The target is a DUF488 domain-containing protein from Methanobacterium: MVRKNPKIYTLGHSNHQLEFFLKLLEDHRIEQLVDVRSAPFSKFSPHFNKNEIKQSLEERGIVYFYLGNMIGGRPSNDQYYHDGKVIYNLVEKDQKYLEGINELTELIRDKKTVIMCSEEDPHRCHRHNLITPTLKKMGFQIYHIRGNGEFEEIKERQTTLF

The starting design is a 94-residue minibinder: GREERIRRLIREIRRLLRRIFRILNRRLQELERMPQTPKTQRRIRAVLDLIYATMGMNFIFKAHLEEKPEPRTLEEIVEILEEYLKEAKKLAAQ

Modelled complex:
Amino acid sequence: MVRKNPKIYTLGHSNHQLEFFLKLLEDHRIEQLVDVRSAPFSKFSPHFNKNEIKQSLEERGIVYFYLGNMIGGRPSNDQYYHDGKVIYNLVEKDQKYLEGINELTELIRDKKTVIMCSEEDPHRCHRHNLITPTLKKMGFQIYHIRGNGEFEEIKERQTTLF
Amino acid sequence: GREERIRRLIREIRRLLRRIFRILNRRLQELERMPQTPKTQRRIRAVLDLIYATMGMNFIFKAHLEEKPEPRTLEEIVEILEEYLKEAKKLAAQ
Repeated sequence: MVRKNPKIYTLGHSNHQLEFFLKLLEDHRIEQLVDVRSAPFSKFSPHFNKNEIKQSLEERGIVYFYLGNMIGGRPSNDQYYHDGKVIYNLVEKDQKYLEGINELTELIRDKKTVIMCSEEDPHRCHRHNLITPTLKKMGFQIYHIRGNGEFEEIKERQTTLF
Repeated sequence: GREERIRRLIREIRRLLRRIFRILNRRLQELERMPQTPKTQRRIRAVLDLIYATMGMNFIFKAHLEEKPEPRTLEEIVEILEEYLKEAKKLAAQ
């Protein structure tokens, strides 16, 4: 292969304190945060409301973009739902989703980027169940940053013992 | 020379990308209009996976152009995209 795989990071904001969240991003040298929440508001942690977190990030030199309108986990079109639950296979072939993925890749080409949703556990979030499979098929290496108070990169797959 | 070779390879890569996406997008639309059997769903998955792979190669190509294009790297991208085009035609013919 002629190139090294491009990298992208994911993070769930959960109910983290703002300063802890910002330090987590800074310690991983994140330059850009892409918010993929369909509803970019947090009732329990209002410092993660769109305008609040955007301001806090920009004060720290971290660029904020919102793409939840294109690649969020709760699309507005009712045809993607069964019994109130989103059907990700239907979303994957949607033109708005494909366009949103293209925009995401343009944003990450030159900057160390994290995509953010609210859920700390990636397996319970559309970032893992929708966006991560797409990015892996595009050739990205994906690292889930866990917010358990530790600095770690979590690869989806571990290598064997040497 | 070297500059002319690079420009020709860039044009070829762009042409390959356009052809692959056109074939795959057309096929995806055809499959979406068919009865949604398990066989049709497997074919949709294969088409989508190649769309994503092609989007990944486009990302690599654009990132390479922003640094210092090398003819050897561009030739390898052409070779990979030629294989993707072959697979796209196969998926469209199923």

The site spans the target's helical residues E92 to R109 and T134 to M138, along with loop residue F140 and the N-terminal loop. It mixes hydrophobic patches with charged, mostly basic side chains, and the binder meets it mainly through helix 2. All structures and binding outcomes here are computed predictions, with no measurements behind them. Each variant mutates the baseline, the best binder so far.

## Variant 1: I10V+Y52L

Binder I10, in helix 1, has no lasting target contact. Y52, in helix 2, lies against target L98, T134 and K137 and hydrogen-bonds to the E92 backbone. With both mutations, predicted affinity increases over the start, and the pair is kept.

L52 gives up the hydrogen bond and settles against target T134, K137 and M138. A compact aliphatic side chain may fit this patch better, although I10V could also contribute.

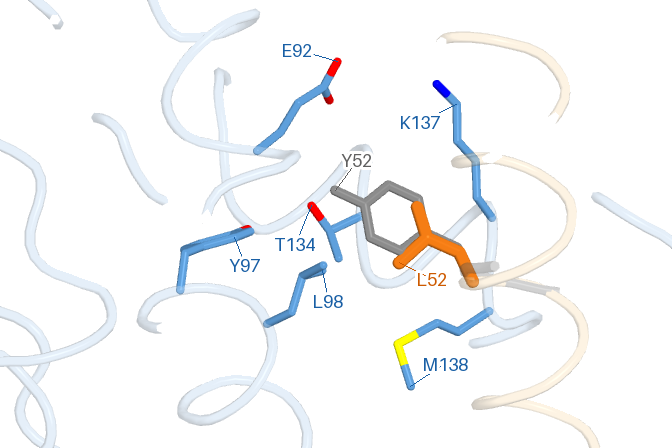
Y52L near target E92, L98, T134, K137 and M138, with the old side chain gray, the new one orange and target residues blue. Here and below, any dashes link polar atoms that lie close in one sampled model; the text counts only contacts that most of the models share.

## Variant 2: E66D

Binder E66, late in helix 2, rests against target R109 and forms a salt bridge with it. Shortening it to aspartate improves predicted affinity, and D66 joins the baseline.

The salt bridge survives while the packing disappears, so the contacts do not explain the gain.

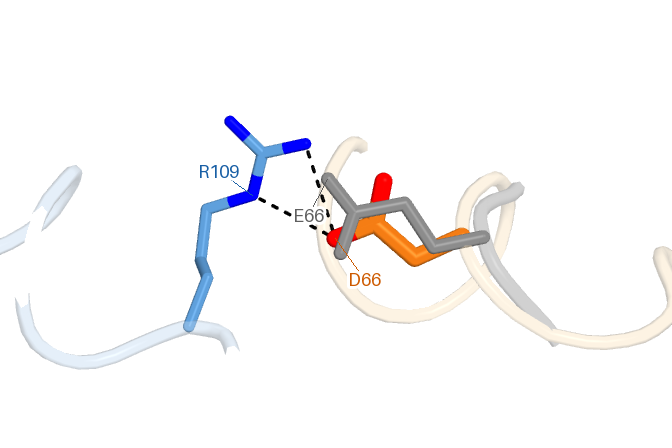
E66D beside target R109.

## Variant 3: L9N+L52I

Binder L9 makes no stable target contact, while L52 touches target T134, K137 and M138. In the prediction, binding holds about steady, and the baseline stands.

N9 stays off the interface, I52 loses target M138, and binder E76 picks up target V2. Position 52 appears to tolerate either isomer in this setting.

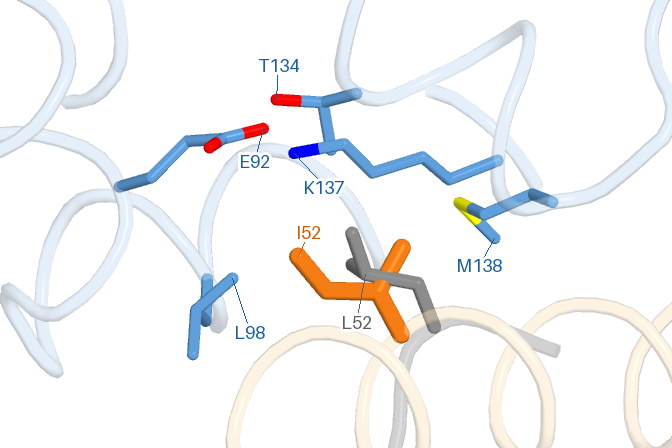
L52I among target T134, K137 and M138.

## Variant 4: E32D+I60D

Binder E32, in helix 1, only grazes target K93, and I60, in helix 2, only grazes target R3 and K4. Computed affinity rises relative to the baseline, and both mutations carry forward.

D32 forms a salt bridge with target K93, and D60 packs and pairs with target R3. Matching these basic residues with carboxylates probably helps, though neither mutation is tested alone.

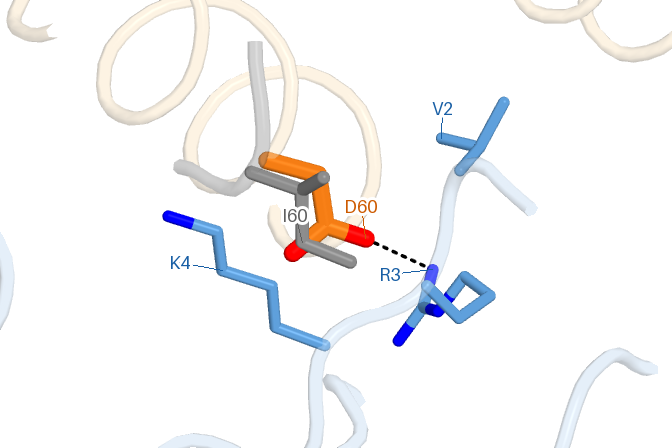
I60D beside target V2, R3 and K4.

## Variant 5: F59W

Binder F59, in helix 2, sits among target P6, T105, I108, R109 and F140. Tryptophan here improves modelled affinity and enters the baseline.

W59 trades target I108 for K4 and hydrogen-bonds to the T105 backbone. Nearby, binder M57 reaches target V2, D60 bonds to the target K4 backbone, and K62 exchanges packing against target R109 for a backbone hydrogen bond. The indole likely suits this pocket because it adds surface and an NH donor.

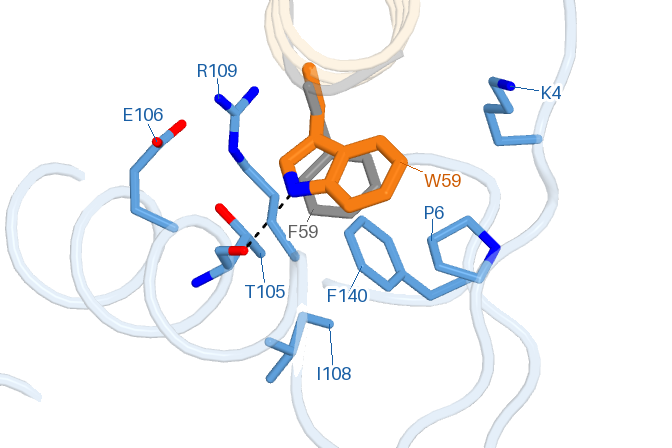
F59W among target K4, P6, T105, R109 and F140.

## Variant 6: L52I+W59F

Binder L52 covers target T134, K137 and M138, and W59 occupies the pocket beside target T105. Predicted binding deteriorates sharply, so neither mutation is kept.

I52 exchanges target M138 for E92. F59 lacks the bond to target T105, and the neighboring contacts that arrived with tryptophan vanish. Since L52I is tolerated in variant 3, W59F is the likelier cause.

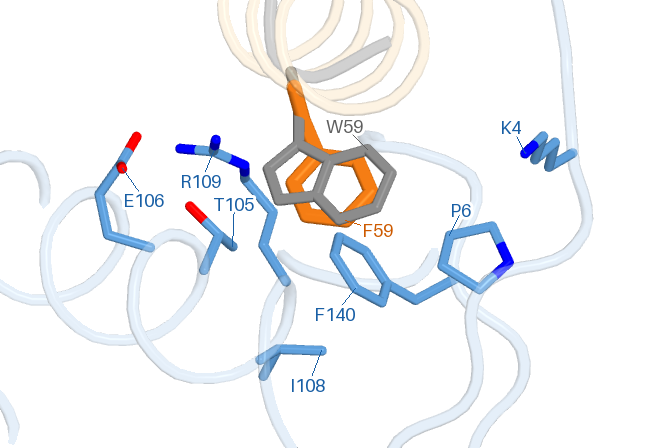
W59F among target K4, P6, T105, R109 and F140.

## Variant 7: L48E+I80Y

Binder L48, in helix 2, leans on target E92 and K93, while I80, in helix 3, brushes target V2. Predicted affinity falls far below the baseline, and the pair is dropped.

Y80 gains packing against target V2 and R3, but E48 puts a negative charge beside target E92, which loses its salt bridge to binder R45. Repulsion is a plausible cause, although the bulky tyrosine may share the blame.

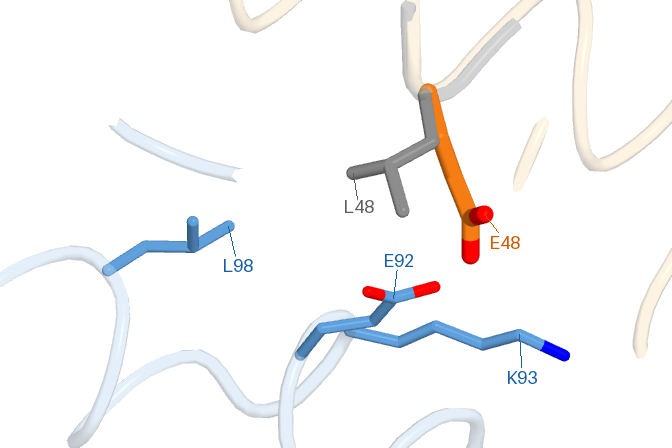
L48E near target E92, K93 and L98.

## Variant 8: M55A+D60A

Binder M55, in helix 2, contacts target L98 and M138. D60 lies along target R3 and K4, bonding to the K4 backbone. The double truncation greatly weakens computed affinity and is rejected.

Both alanines scarcely reach the target, and binder M57 and W59 lose contacts with its N-terminal loop. Lost hydrophobic packing, lost hydrogen bonding or both could account for this.

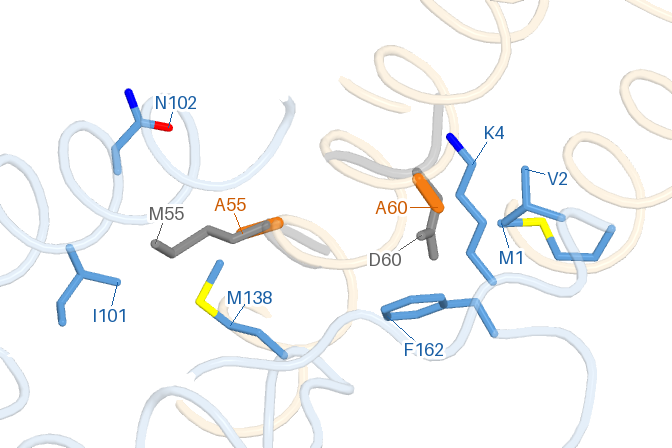
D60A and M55A with target V2, K4, M138 and F162.

## Variant 9: L52Y+W59F

Two starting residues return, replacing binder L52, against target T134, K137 and M138, and W59, in the pocket by target T105. Modelled binding deteriorates, and the baseline remains.

Y52 hydrogen-bonds to target E92 but leaves M138, and F59 again lacks the T105 bond. The loss is smaller than in variant 6, suggesting that tyrosine serves better than isoleucine alongside F59.

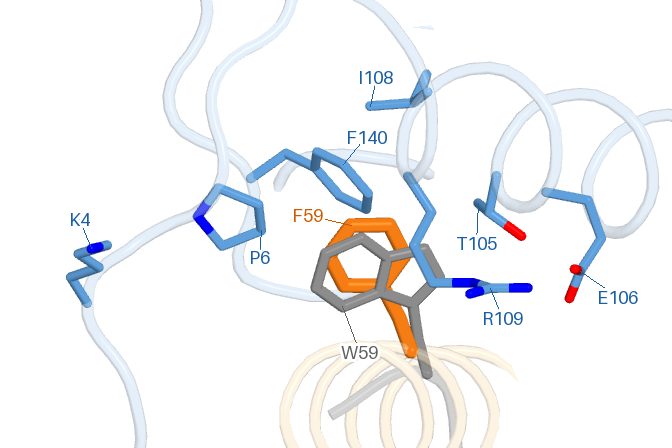
W59F with target P6, T105, I108, R109 and F140.

## Variant 10: L48I+E67I

Binder L48 touches target E92 and K93, and E67, late in helix 2, forms a salt bridge with target K4. Expected affinity drops steeply relative to the baseline, so both mutations are discarded.

I48 keeps the same partners, whereas I67 has none, and binder M57, W59 and D60 lose interactions with target V2 or K4. This points to a loosened hold on that loop, without excluding a cost from L48I.

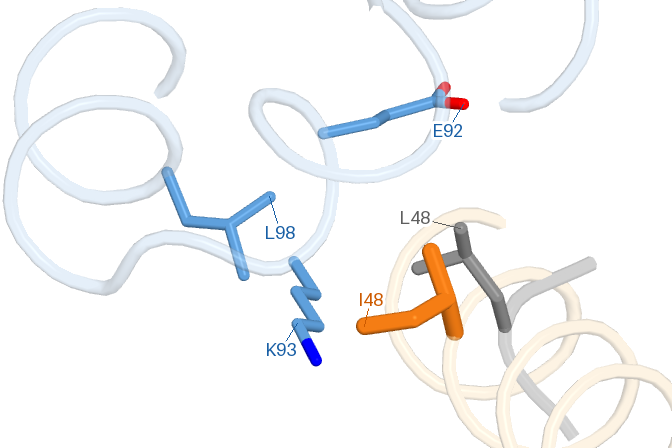
L48I near target E92, K93 and L98.

## Variant 11: A53K

Binder A53, in helix 2, makes only glancing contact with target K137. Lysine leaves predicted affinity essentially as it is and is not adopted.

K53 packs against target K137, but bringing like charges together may offset the added contact.

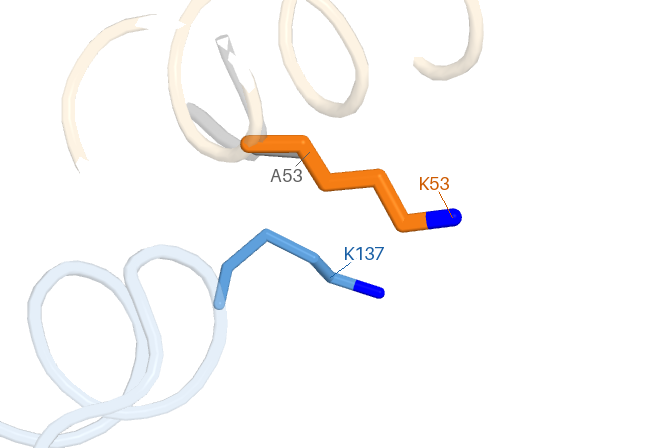
A53K beside target K137.

## Variant 12: R45G+E76Q

Binder R45, in helix 2, pairs with target E92 but also approaches the positive K137. Binder E76, in helix 3, touches target V2. Computed binding holds roughly steady, and the baseline is unchanged.

Q76 retains its contact, while G45 leaves the interface. Removing an attraction and a repulsion together may cost little overall.

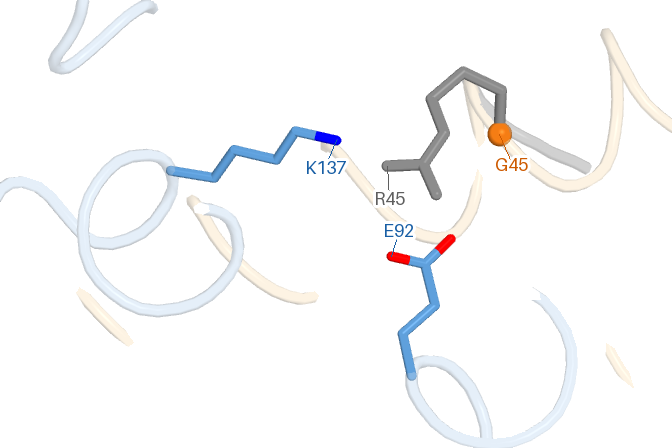
R45G near target E92 and K137.

## Variant 13: K62W+H64Q

In helix 2, binder K62 forms a salt bridge with target E106 and a backbone hydrogen bond with R109. Binder H64 bonds to the backbone of target M1 and V2 and rests against V2 and K4. Predicted affinity decreases from the baseline, and the pair is set aside.

Both replacements merely skim the target. The missing polar interactions probably matter, though the two positions cannot be separated.

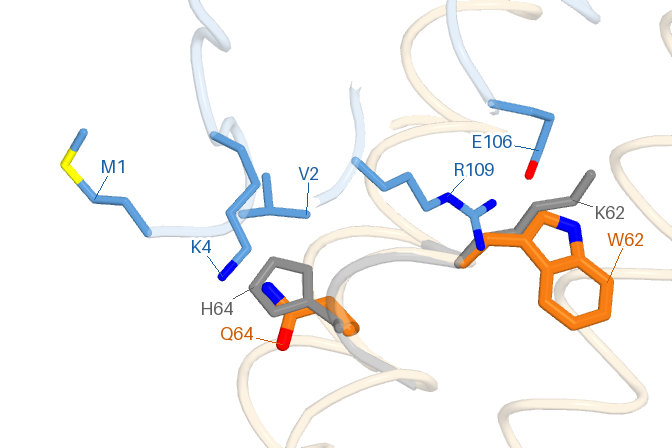
H64Q and K62W with target M1, V2, K4, E106 and R109.

## Variant 14: G56M+M57Y

Midway along helix 2, binder G56 just reaches target M138, and M57 lies against target V2 and R3. The mutations strongly weaken modelled affinity and are not retained.

M56 contacts target R3, P6, M138 and F140, but Y57 disengages, and binder W59 loses target K4 and F140. Methionine may crowd the tryptophan, and losing the packing at position 57 may add to the cost.

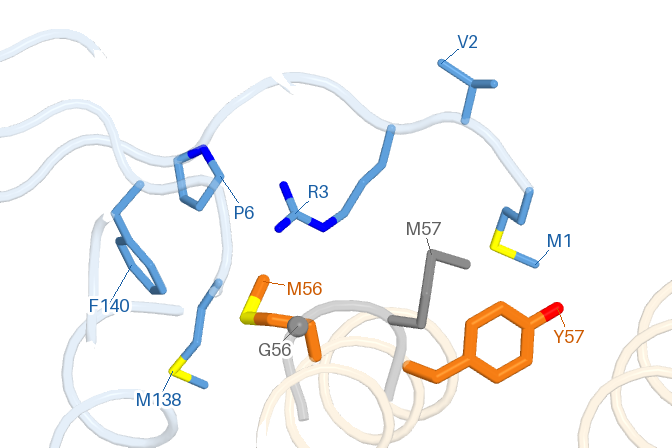
G56M and M57Y with target V2, R3, P6, M138 and F140.

## Variant 15: W59N+E67D

Binder W59 contacts target K4, P6, T105, R109 and F140, and binder E67 pairs with target K4. Predicted binding deteriorates severely, so the baseline stays.

N59 packs and hydrogen-bonds only with target R109, and D67 loses the salt bridge. Asparagine seems too small and polar for the pocket, and aspartate may be too short to reach target K4.

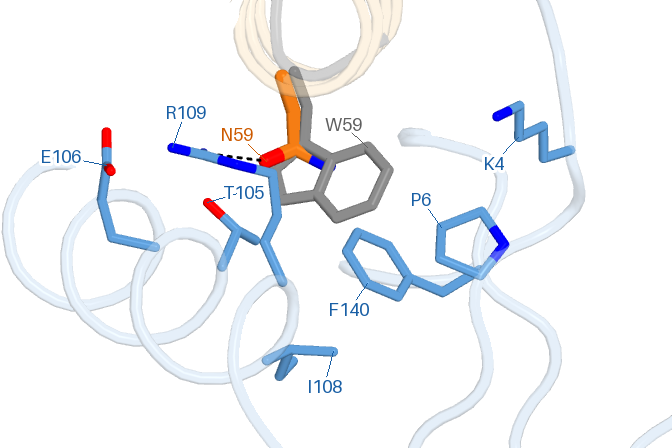
W59N among target K4, P6, T105, R109 and F140.

## Variant 16: D66E

Binder D66 forms a salt bridge with target R109. With glutamate restored, computed affinity about matches the baseline, which keeps D66.

E66 preserves the bridge and adds packing against target R109. The advantage of aspartate in variant 2 may therefore depend on the surrounding residues.

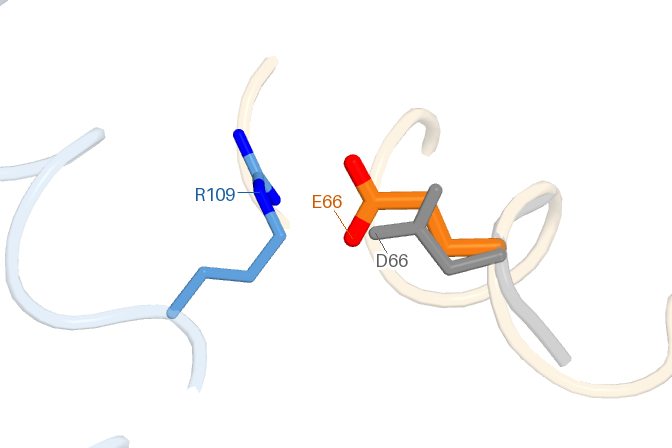
D66E beside target R109.

## The resulting design

The best design carries I10V+E32D+Y52L+F59W+I60D+E66D and is predicted to bind far better than the start, with a confidently modelled interface: GREERIRRLVREIRRLLRRIFRILNRRLQELDRMPQTPKTQRRIRAVLDLILATMGMNWDFKAHLDEKPEPRTLEEIVEILEEYLKEAKKLAAQ

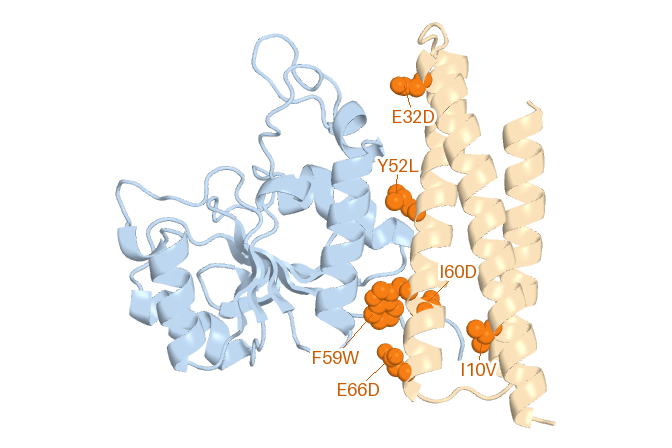
The final complex, with the target pale blue, the binder pale orange and side chains that differ from the start as orange spheres.

The predictions favor an interface built around binder W59, whose ring covers target P6 and F140 and can donate a hydrogen bond to the T105 backbone. Along the same helix, they favor hydrophobic side chains at 48, 52, 55 and 57, and probably a small residue at 56.

Around this core, they favor acidic binder residues facing basic target residues: D32 by K93, D60 and E67 by R3 and K4, and either acid at 66 by R109. Binder K62 and H64 add polar contacts with target E106 and the target's N-terminal backbone, while positions 45, 53 and 76 appear more permissive.

Although much of the evidence comes from paired mutations, the predictions argue against shrinking binder W59, placing an acid at 48 beside target E92, adding bulk at 56 and 57, or removing the side chains that hold the target's N-terminal loop.